Scientist: The target is an immunity protein Imm33 domain-containing protein from Burkholderiales: MTSLTCVATEVITTRQKPVGYAYRTAPATPTDSGWRFLSGSESEKYMNQPTHYITCVLADFALEHPDVVPLLDHPAGSAFERADASEAFEAVPLE

The starting design is a 70-residue minibinder: NNSVGYEPFDRLSREEQLEVLRNSEEIIEIYEGLLAEYTAQGNEELAEKTSRVLQALIIRYEELRERHAQ

The predicted pose of the binder on its target:
């Protein structure tokens, strides 16, 4: 499979905010990588609107957001966060 | 402590480490194909971007493979 997908919030894909929180779930479909990307500043109200979640091709997404590249080989259940785009991601528990 | 950037790979079981290595190999294969495609199209900007990502993935993969062998 060469076209694995991920999901990112609209603030990342359209408003070009950097990724601040990333986690990997079990794949929802056979083409789903399980990766989910958030800016880290989304409000609960924003997160409750399904239209704010955008399905992307993972490889293309990571070309536009190369800071996530070192995360991509981690298994389902992994999560990472950073406070600012100038910082490296740190592993955190997925909860 | 988690705040100083401990590498999660070293804390994984050996079976989980093999999963990471397989994931890394799959991702590298995807970007090798993408690089070939952009090169054939003459898209120099995307080919260069893809090449930088691919180089980083290979370096990481080789490091993880070595750590797994230890």
């Amino acid at each position: 499979m060469t076209s694995l997908t991920c999901v990112a919030t609209e603030v990342i894909t359209t408003r070009q905010k950097p990724v601040g929180y990333a986690y990997r779930t079990a794949p929802a479909t056979p083409t789903d990588s399980g990766w989910r990307f958030l800016s880290g500043s989304e409000s609960e109200k924003y997160m409750n609107q399904p239209t704010h979640y955008i399905t992307c091709v993972l490889a293309d997404f990571a070309l536009e957001h190369p800071d996530v590249v070192p995360l991509l080989d981690h298994p389902a259940g992994s999560a990472f966060e950073r406070a600012d785009a100038s910082e490296a991601f740190e592993a955190v528990p997925l909860e | 402590n988690n705040s100083v950037g401990y590498e999660p790979f070293d804390r994984l079981s050996r079976e989980e480490q093999l999963e990471v290595l397989r994931n890394s190999e799959e991702i590298i294969e995807i970007y090798e194909g993408l690089l070939a495609e952009y090169t054939a199209q003459g898209n120099e900007e995307l080919a260069e971007k893809t090449s930088r990502v691919l180089q980083a993935l290979i370096i990481r993969y080789e490091e993880l493979r070595e750590r797994h062998a230890q």

Where do they meet?

Colleague: Mainly along target residues Ala59 to His74. The binder's second helix lies against target Ala59, Leu63, Leu72 and Asp73, while its third meets target Leu63, Glu64, Val69, Pro70, Asp73 and His74. All structures and binding effects here are computed, not measured.

Scientist: Consider the binder mutations Arg11→Leu + Asn23→Tyr + Leu34→Arg. Arg11 has no stable contact, Asn23 hydrogen-bonds to the backbone of target Asp73, and Leu34 grazes target Ala59, Asp60 and Leu63. Do they raise, lower or preserve predicted binding?

Colleague: They lower it sharply, leaving no reliable pose. Losing the Asn23 hydrogen bond may contribute, but the three effects cannot be separated.

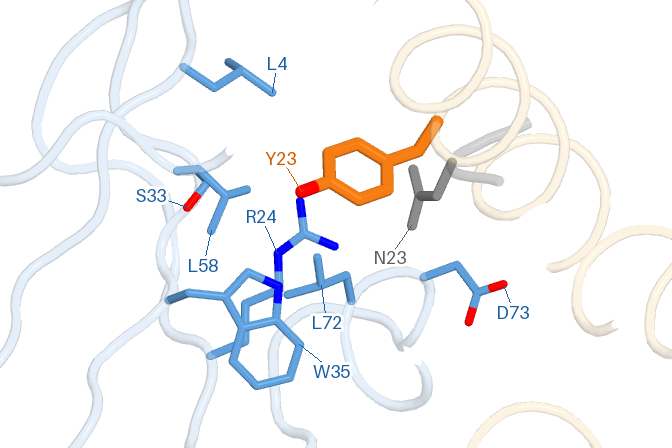
Asn23→Tyr near target Leu72 and Asp73, with the old side chain gray, the new one orange and target residues blue. Dashes in these pictures mark polar contacts in a single prediction; the text counts only contacts that most of the models share.

Scientist: Loop residue Gly5 has no lasting contact, and Glu19 in helix 2 brushes target Pro75. Compared with the running best, does Gly5→Tyr + Glu19→Phe improve predicted binding?

Colleague: No, it declines steeply, and the binder's placement becomes uncertain. The sparse original contacts don't explain why.

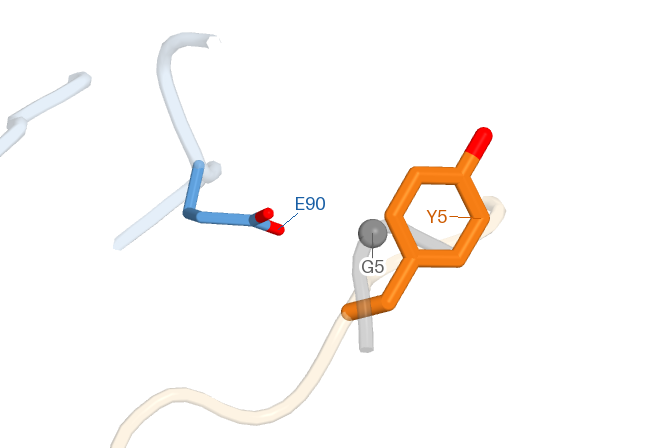
Gly5→Tyr near target Glu90, with the variant laid onto the earlier pose.

Scientist: Is Ser3→Lys + Ile27→Lys + Arg60→Phe expected to keep, gain or lose binding? Ser3 grazes target Glu90, and Ile27 rests against target Leu72 and Asp73. Arg60 hydrogen-bonds to the target's Pro70 backbone and His74, and forms a salt bridge with its Asp73.

Colleague: It is likely to lose a great deal, and no dependable pose emerges. Putting charge into a packing position and removing arginine's polar bonds are both plausible causes.

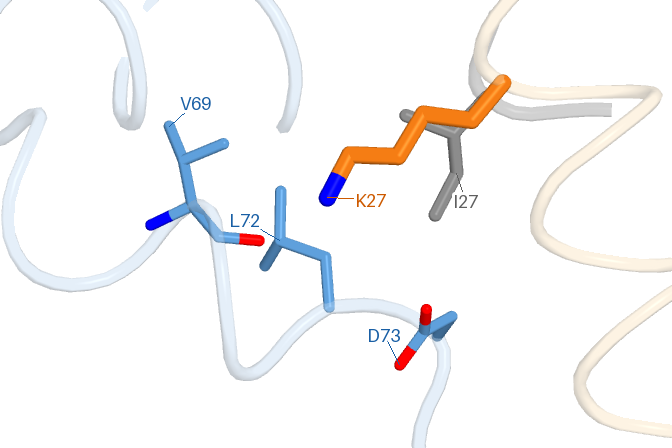
Ile27→Lys overlaid on the earlier pose, beside target Val69, Leu72 and Asp73.

Scientist: Which direction does modelled binding move with Ser3→Thr + Val20→Met? Ser3 skims target Glu90, and Val20 in helix 2 leans on target Asp73.

Colleague: It stays about flat, so the start remains the running best. Met20 reaches target Asp73 and His74, and Thr3 brushes target Pro70, Ala88 and Phe89. Binder Tyr38 gains a hydrogen bond to target Asp60, while binder Ser24 loses its packing, so the changes may cancel.

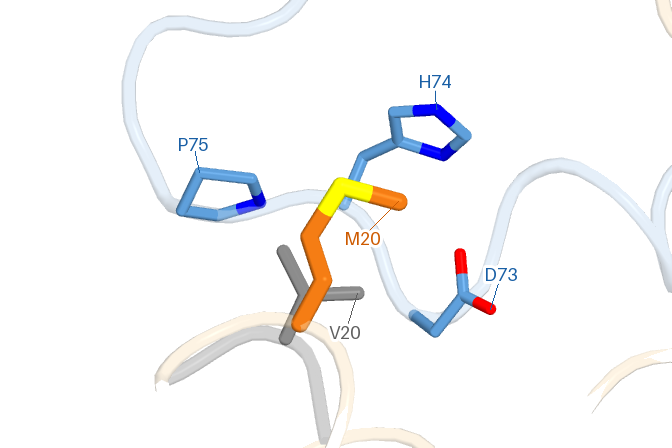
Val20→Met beside target Asp73, His74 and Pro75.

Scientist: Is Val20→Thr + Leu46→Met predicted to strengthen or weaken binding? Val20 sits against target Asp73, while Leu46 in helix 3 has no regular partner.

Colleague: It is predicted to strengthen it, and becomes the running best. Thr20 still meets target Asp73, Met46 grazes target Leu63, and binder Lys49 now packs against that leucine. Threonine is valine-sized but polar, which may suit a neighbouring carboxylate, though either mutation could be responsible.

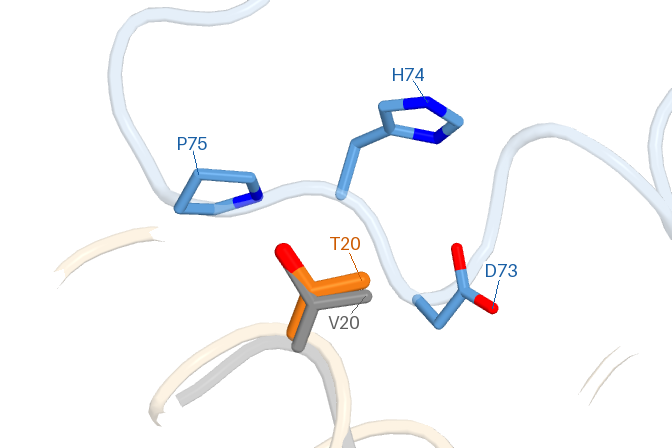
Val20→Thr beside target Asp73, His74 and Pro75.

Scientist: Is this binder improved by Leu12→Gln + Ser24→Asn? Loop residue Leu12 lightly touches target Pro75, and Ser24 lies against target Asp73.

Colleague: It appears not; predicted binding worsens greatly. Gln12 brushes target His74 and Pro75, and Asn24 adds a hydrogen bond to target Asp73. These contacts don't explain the loss, but they show that an extra hydrogen bond guarantees nothing.

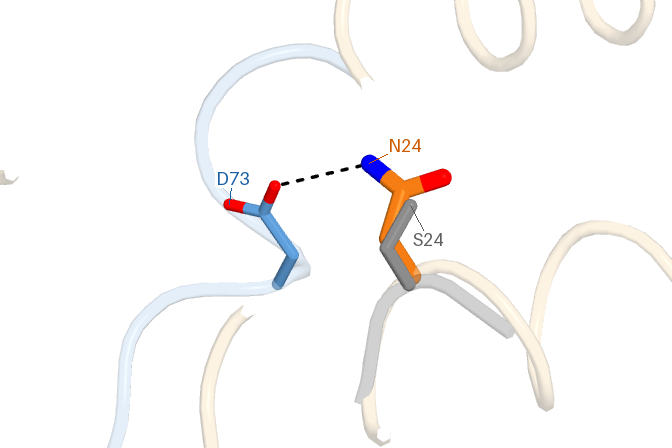
Ser24→Asn next to target Asp73.

Scientist: Consider Ile27→Val + Tyr31→Thr in helix 2. Ile27 contacts target Leu72, while Tyr31 covers target Ala59 and Leu63 and hydrogen-bonds to that alanine's backbone. Does the pair raise, lower or preserve computed binding?

Colleague: It lowers it heavily, with no trustworthy pose. Both side chains shrink, probably leaving the hydrophobic surface and the backbone partner out of reach.

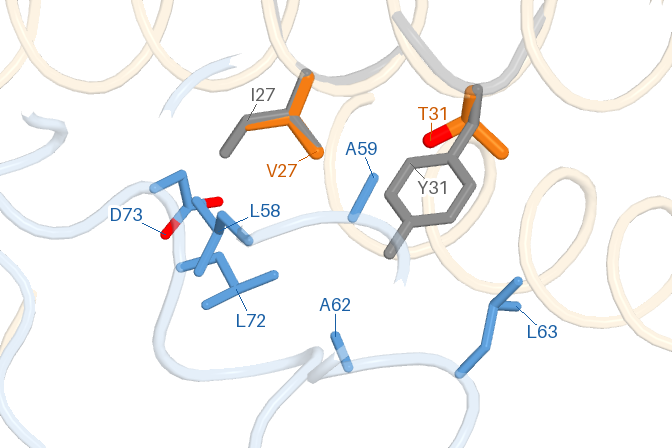
Tyr31→Thr + Ile27→Val overlaid on the earlier pose, near target Ala59, Leu63 and Leu72.

Scientist: Binder Leu64, late in helix 3, only just reaches target Asp73. Against the running best, does Leu64→Tyr improve predicted binding?

Colleague: Yes, it improves, and the mutation is carried forward. Tyr64 packs against target Asp73 and hydrogen-bonds to it. Its longer reach and hydroxyl apparently outweigh two losses: binder Arg60 gives up its packing and salt bridge with that aspartate, and binder Pro8 its packing against target His74.

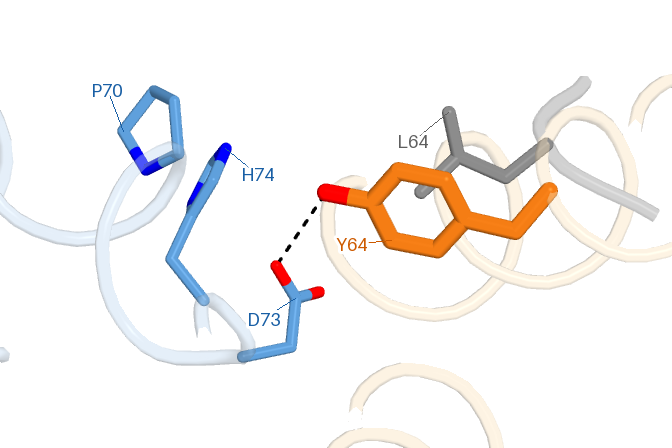
Leu64→Tyr with target Pro70, Asp73 and His74.

Scientist: Val53 in helix 3 nestles against target Leu63 and Val69. Is Val53→Ile expected to keep, gain or lose binding?

Colleague: It is likely to lose substantially. Ile53 touches the same residues, so the contacts alone offer no explanation. The space may be too snug for an extra carbon.

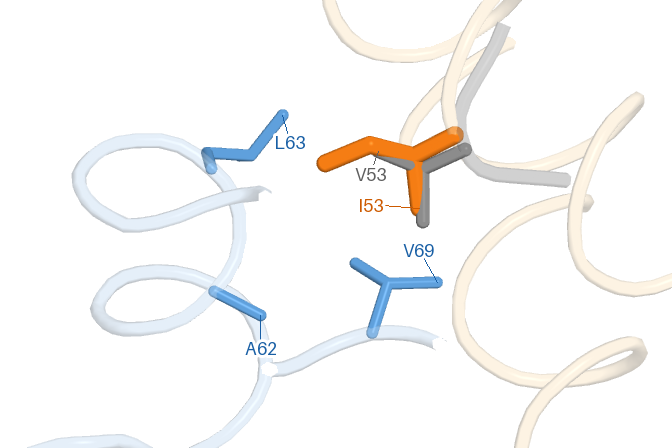
Val53→Ile among target Ala62, Leu63 and Val69.

Scientist: Which direction does predicted binding move with Arg60→Phe alone? In the running best, this helix 3 arginine lies on target Pro70 and hydrogen-bonds to its backbone.

Colleague: Far downward, and the binder finds no convincing pose. Phenylalanine cannot donate that hydrogen bond, which suggests arginine's polar tip matters even without the salt bridge.

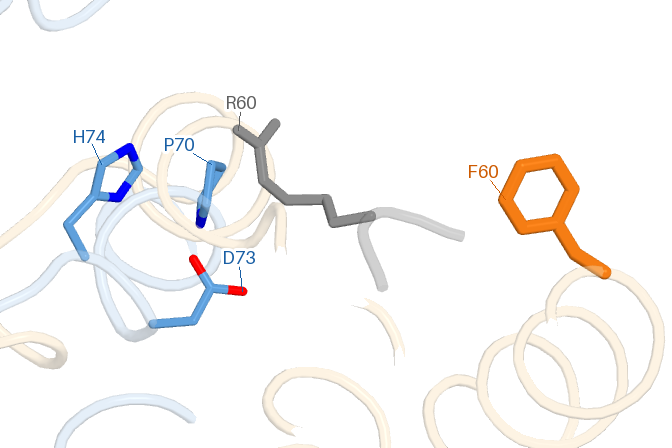
Arg60→Phe overlaid on the earlier pose, by target Pro70, Asp73 and His74.

Scientist: Is Arg11→Ala + Glu26→Gln + Thr50→Ala predicted to strengthen or weaken binding? Arg11 in helix 1 has no stable contact, Glu26 skims target Leu4, and Thr50 skims target Leu63.

Colleague: It is predicted to weaken it greatly. The light contacts persist, but binder Ile30 no longer packs against target Leu4. An indirect effect on helix placement is possible, with no single mutation clearly responsible.

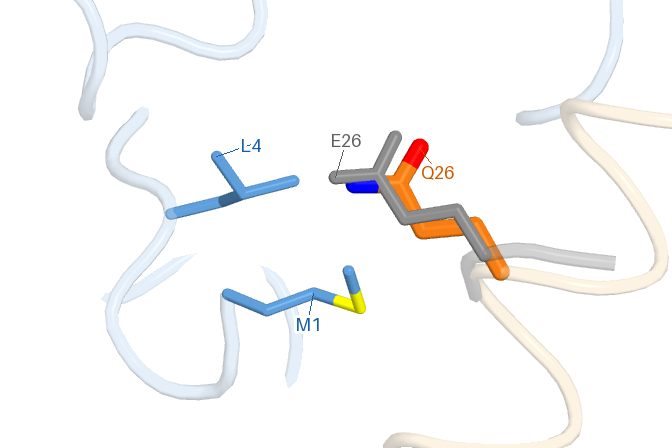
Glu26→Gln near target Met1 and Leu4.

Scientist: Is the binder improved by Gly5→Ala, where the glycine makes no consistent target contact?

Colleague: It appears not; modelled binding is much worse. Ala5 grazes target Phe89 and Glu90, and binder Arg60 regains its salt bridge. However, binder Pro8 loses its packing against target Ala91, and Tyr64 its hydrogen bond to target Asp73. The loop may need glycine's small size or backbone freedom, which would also fit the design containing Tyr5.

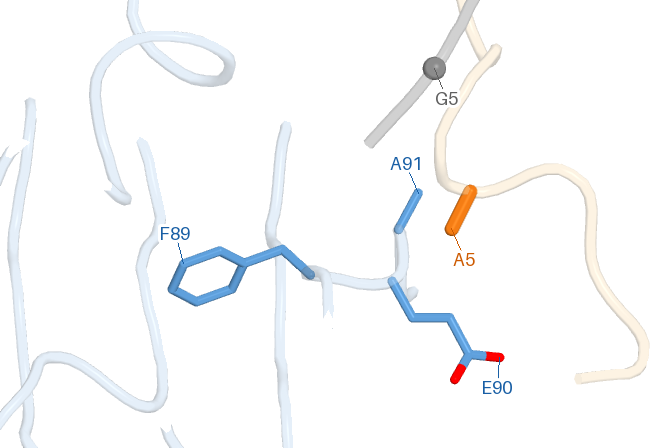
Gly5→Ala near target Phe89, Glu90 and Ala91, with the old binder laid onto the new pose.

Scientist: Consider Glu19→Gln + Thr20→Gly + Tyr64→Phe. Glu19 rests on target Pro75, while Thr20 and Tyr64 meet target Asp73, the tyrosine with a hydrogen bond. Does this raise, lower or preserve predicted binding?

Colleague: It lowers it severely, leaving the pose unresolved. Phenylalanine lacks the bonding hydroxyl, and glycine tends to loosen a helix, so either could contribute.

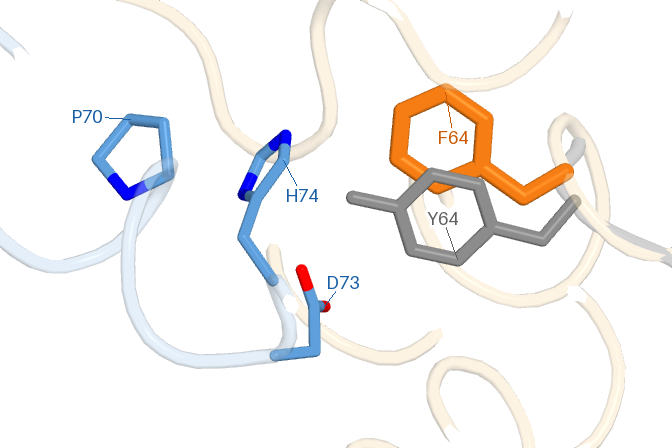
Tyr64→Phe overlaid on the earlier pose, with target Pro70, Asp73 and His74.

Scientist: Does Glu26→Gln + Ile27→Leu + Glu29→Ala improve predicted binding over the running best? Along helix 2, Glu26 brushes target Leu4, Ile27 presses on target Leu72, and Glu29 grazes target Met1.

Colleague: Yes, it improves, and all three are kept. Leu27 contacts both target Leu72 and Asp73, Gln26 retains its light touch, and Ala29 has no stable partner. Binder Glu19 gains a hydrogen bond to the target's Ala76 backbone, while binder Ser24 loses its packing against target Asp73. Leucine's shape may fit better, or shedding negative charge may suit this acidic target, but neither effect is isolated.

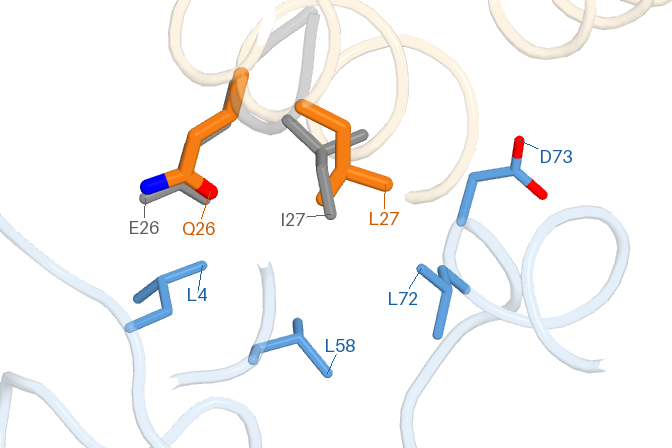
Ile27→Leu + Glu26→Gln with target Leu4, Leu58, Leu72 and Asp73.

Scientist: Is Ser3→Asn + Thr20→Val + Arg60→Ile expected to keep, gain or lose binding? Ser3 skims target Pro70 and Ala88, Thr20 meets target Asp73, and Arg60 bonds to the target's Pro70 backbone.

Colleague: It is likely to lose heavily, and the binder adopts a different pose. Asn3 bonds to the target's Glu42 backbone and touches its Glu44, Val20 grazes target Asn48, and Ile60 lies on target Val7 and Tyr53. Removing the arginine may release the binder from its original site.

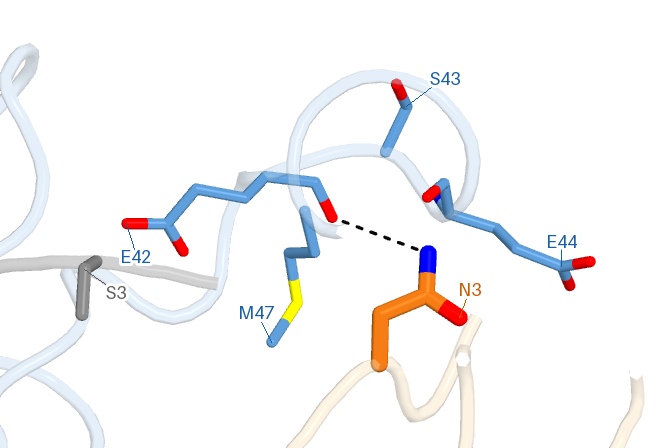
Ser3→Asn near target Glu42 and Glu44, with the old binder laid onto the new pose.

Scientist: Which direction does computed binding move with Val4→Met + Pro8→Gln + Glu19→Leu? Binder Val4 sits against target Pro70, Leu71 and Phe80, Pro8 meets target Ala91, and Glu19 engages target Pro75 and Ala76.

Colleague: Downward. Met4 trades target Pro70 for Phe89, Gln8 only brushes target His74, and Leu19 has no lasting contact. Binder Leu12, Thr20 and Ser24 also lose interactions. The Arg60 salt bridge returns, but apparently cannot offset this wider loosening.

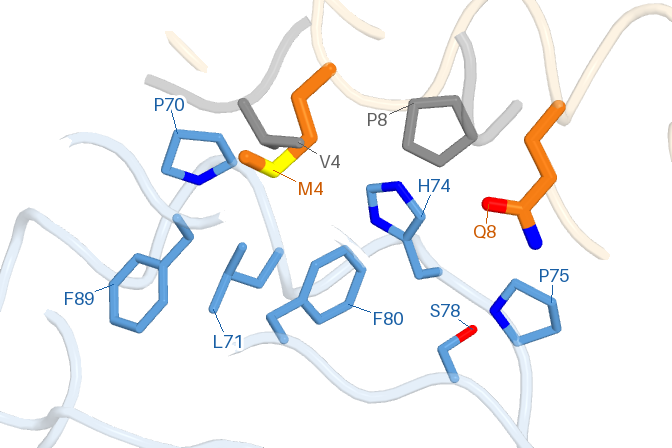
Val4→Met + Pro8→Gln near target Pro70, Leu71, His74, Phe80 and Phe89.

Scientist: Is Leu12→Arg + Asn23→Ser + Leu27→Phe predicted to strengthen or weaken binding? Leu12 rests on target Pro75, Asn23 bonds to the target's Asp73 backbone, and Leu27 covers target Leu72 and Asp73.

Colleague: It is predicted to weaken it greatly, and the pose shifts. Arg12 now bonds to that backbone, Ser23 loses contact, and Phe27 meets target Leu58. Binder Val4, Pro8 and Glu19 lose packing, despite gains elsewhere. Serine may be too short and phenylalanine too bulky for the original arrangement.

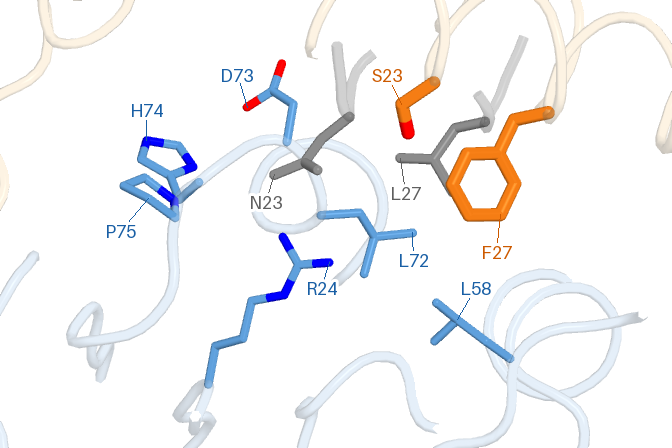
Leu27→Phe + Asn23→Ser near target Leu58, Leu72 and Asp73.

Scientist: Is the binder improved by Asn2→Val + Ile30→Leu + Arg60→Tyr? Asn2 bonds to the target's Ser86 backbone and touches its Ala88, Ile30 lies on target Leu4, and Arg60 bonds to the target's Pro70 backbone.

Colleague: It appears not; predicted binding falls steeply. Val2 only grazes target Pro70, and Leu30 moves to target Met1. Tyr60 keeps the packing against that proline without the hydrogen bond, and binder Tyr64 loses its own bond. Packing alone again seems insufficient at position 60, though the other mutations may contribute.

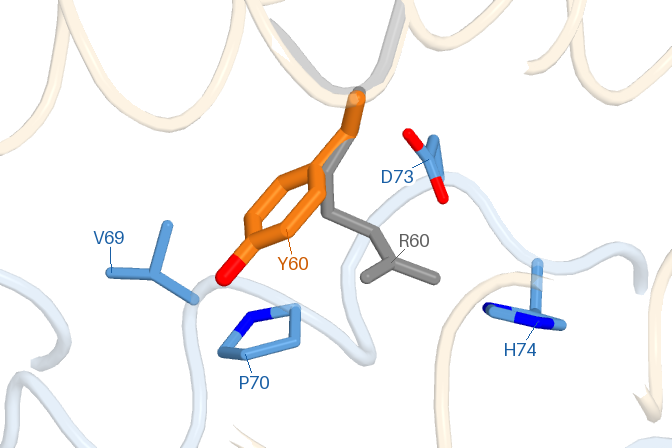
Arg60→Tyr with target Val69, Pro70, Asp73 and His74.

Scientist: Consider Val53→Glu + Arg60→His. Val53 contacts target Leu63 and Val69, and Arg60 holds the target's Pro70 backbone. Does the pair raise, lower or preserve modelled binding?

Colleague: It lowers it drastically, with no credible pose. Glutamate probably puts charge against a hydrophobic patch, and histidine lacks arginine's reach.

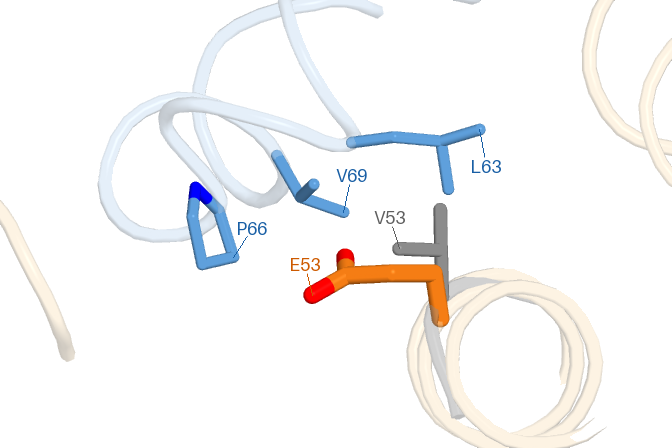
Val53→Glu overlaid on the earlier pose, near target Leu63, Pro66 and Val69.

Scientist: Which design is best overall?

Colleague: The one carrying Val20→Thr + Glu26→Gln + Ile27→Leu + Glu29→Ala + Leu46→Met + Leu64→Tyr: NNSVGYEPFDRLSREEQLETLRNSEQLIAIYEGLLAEYTAQGNEEMAEKTSRVLQALIIRYEEYRERHAQ

It is predicted to bind far better than the start, with a confidently modelled interface.

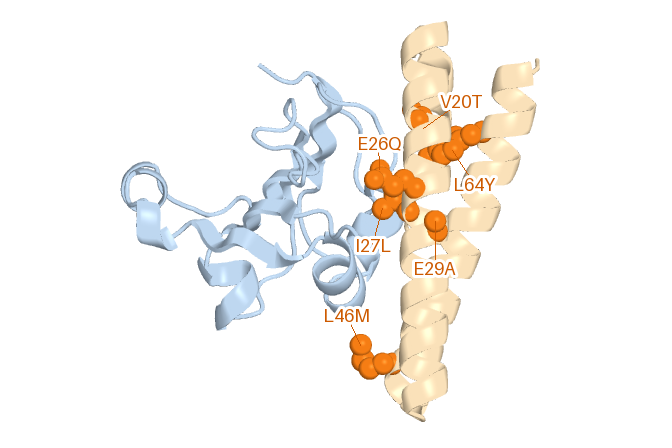
The whole final complex, with the target pale blue, the binder pale orange and side chains that differ from the start as orange spheres.

Scientist: What does this target want from a binder?

Colleague: The predictions favor polar partners around target Asp73. Binder Asn23 bonds to its backbone, Ser24 and Tyr64 also hydrogen-bond to it, and Thr20 packs alongside. Of these, only Tyr64 shows its benefit in isolation. They also favor bonds to the target backbone from binder Asn2, Glu19, Tyr31 and especially Arg60, since every design replacing that arginine fares far worse.

For the hydrophobic surface, they favor closely sized side chains: binder Leu27 on target Leu72, Ile30 on target Leu4, and Tyr31, Val53 and Leu57 across target Leu63 and Val69. Near the binder's N-terminus, Val4, Pro8 and Leu12 add nonpolar packing, and glycine is preferred at position 5.

The clearest things to avoid are enlarging binder Gly5 or Val53 and replacing Arg60. Combined mutations also caution against charge at positions 27 or 53, an aromatic ring at 27, and shorter side chains at 23 or 31.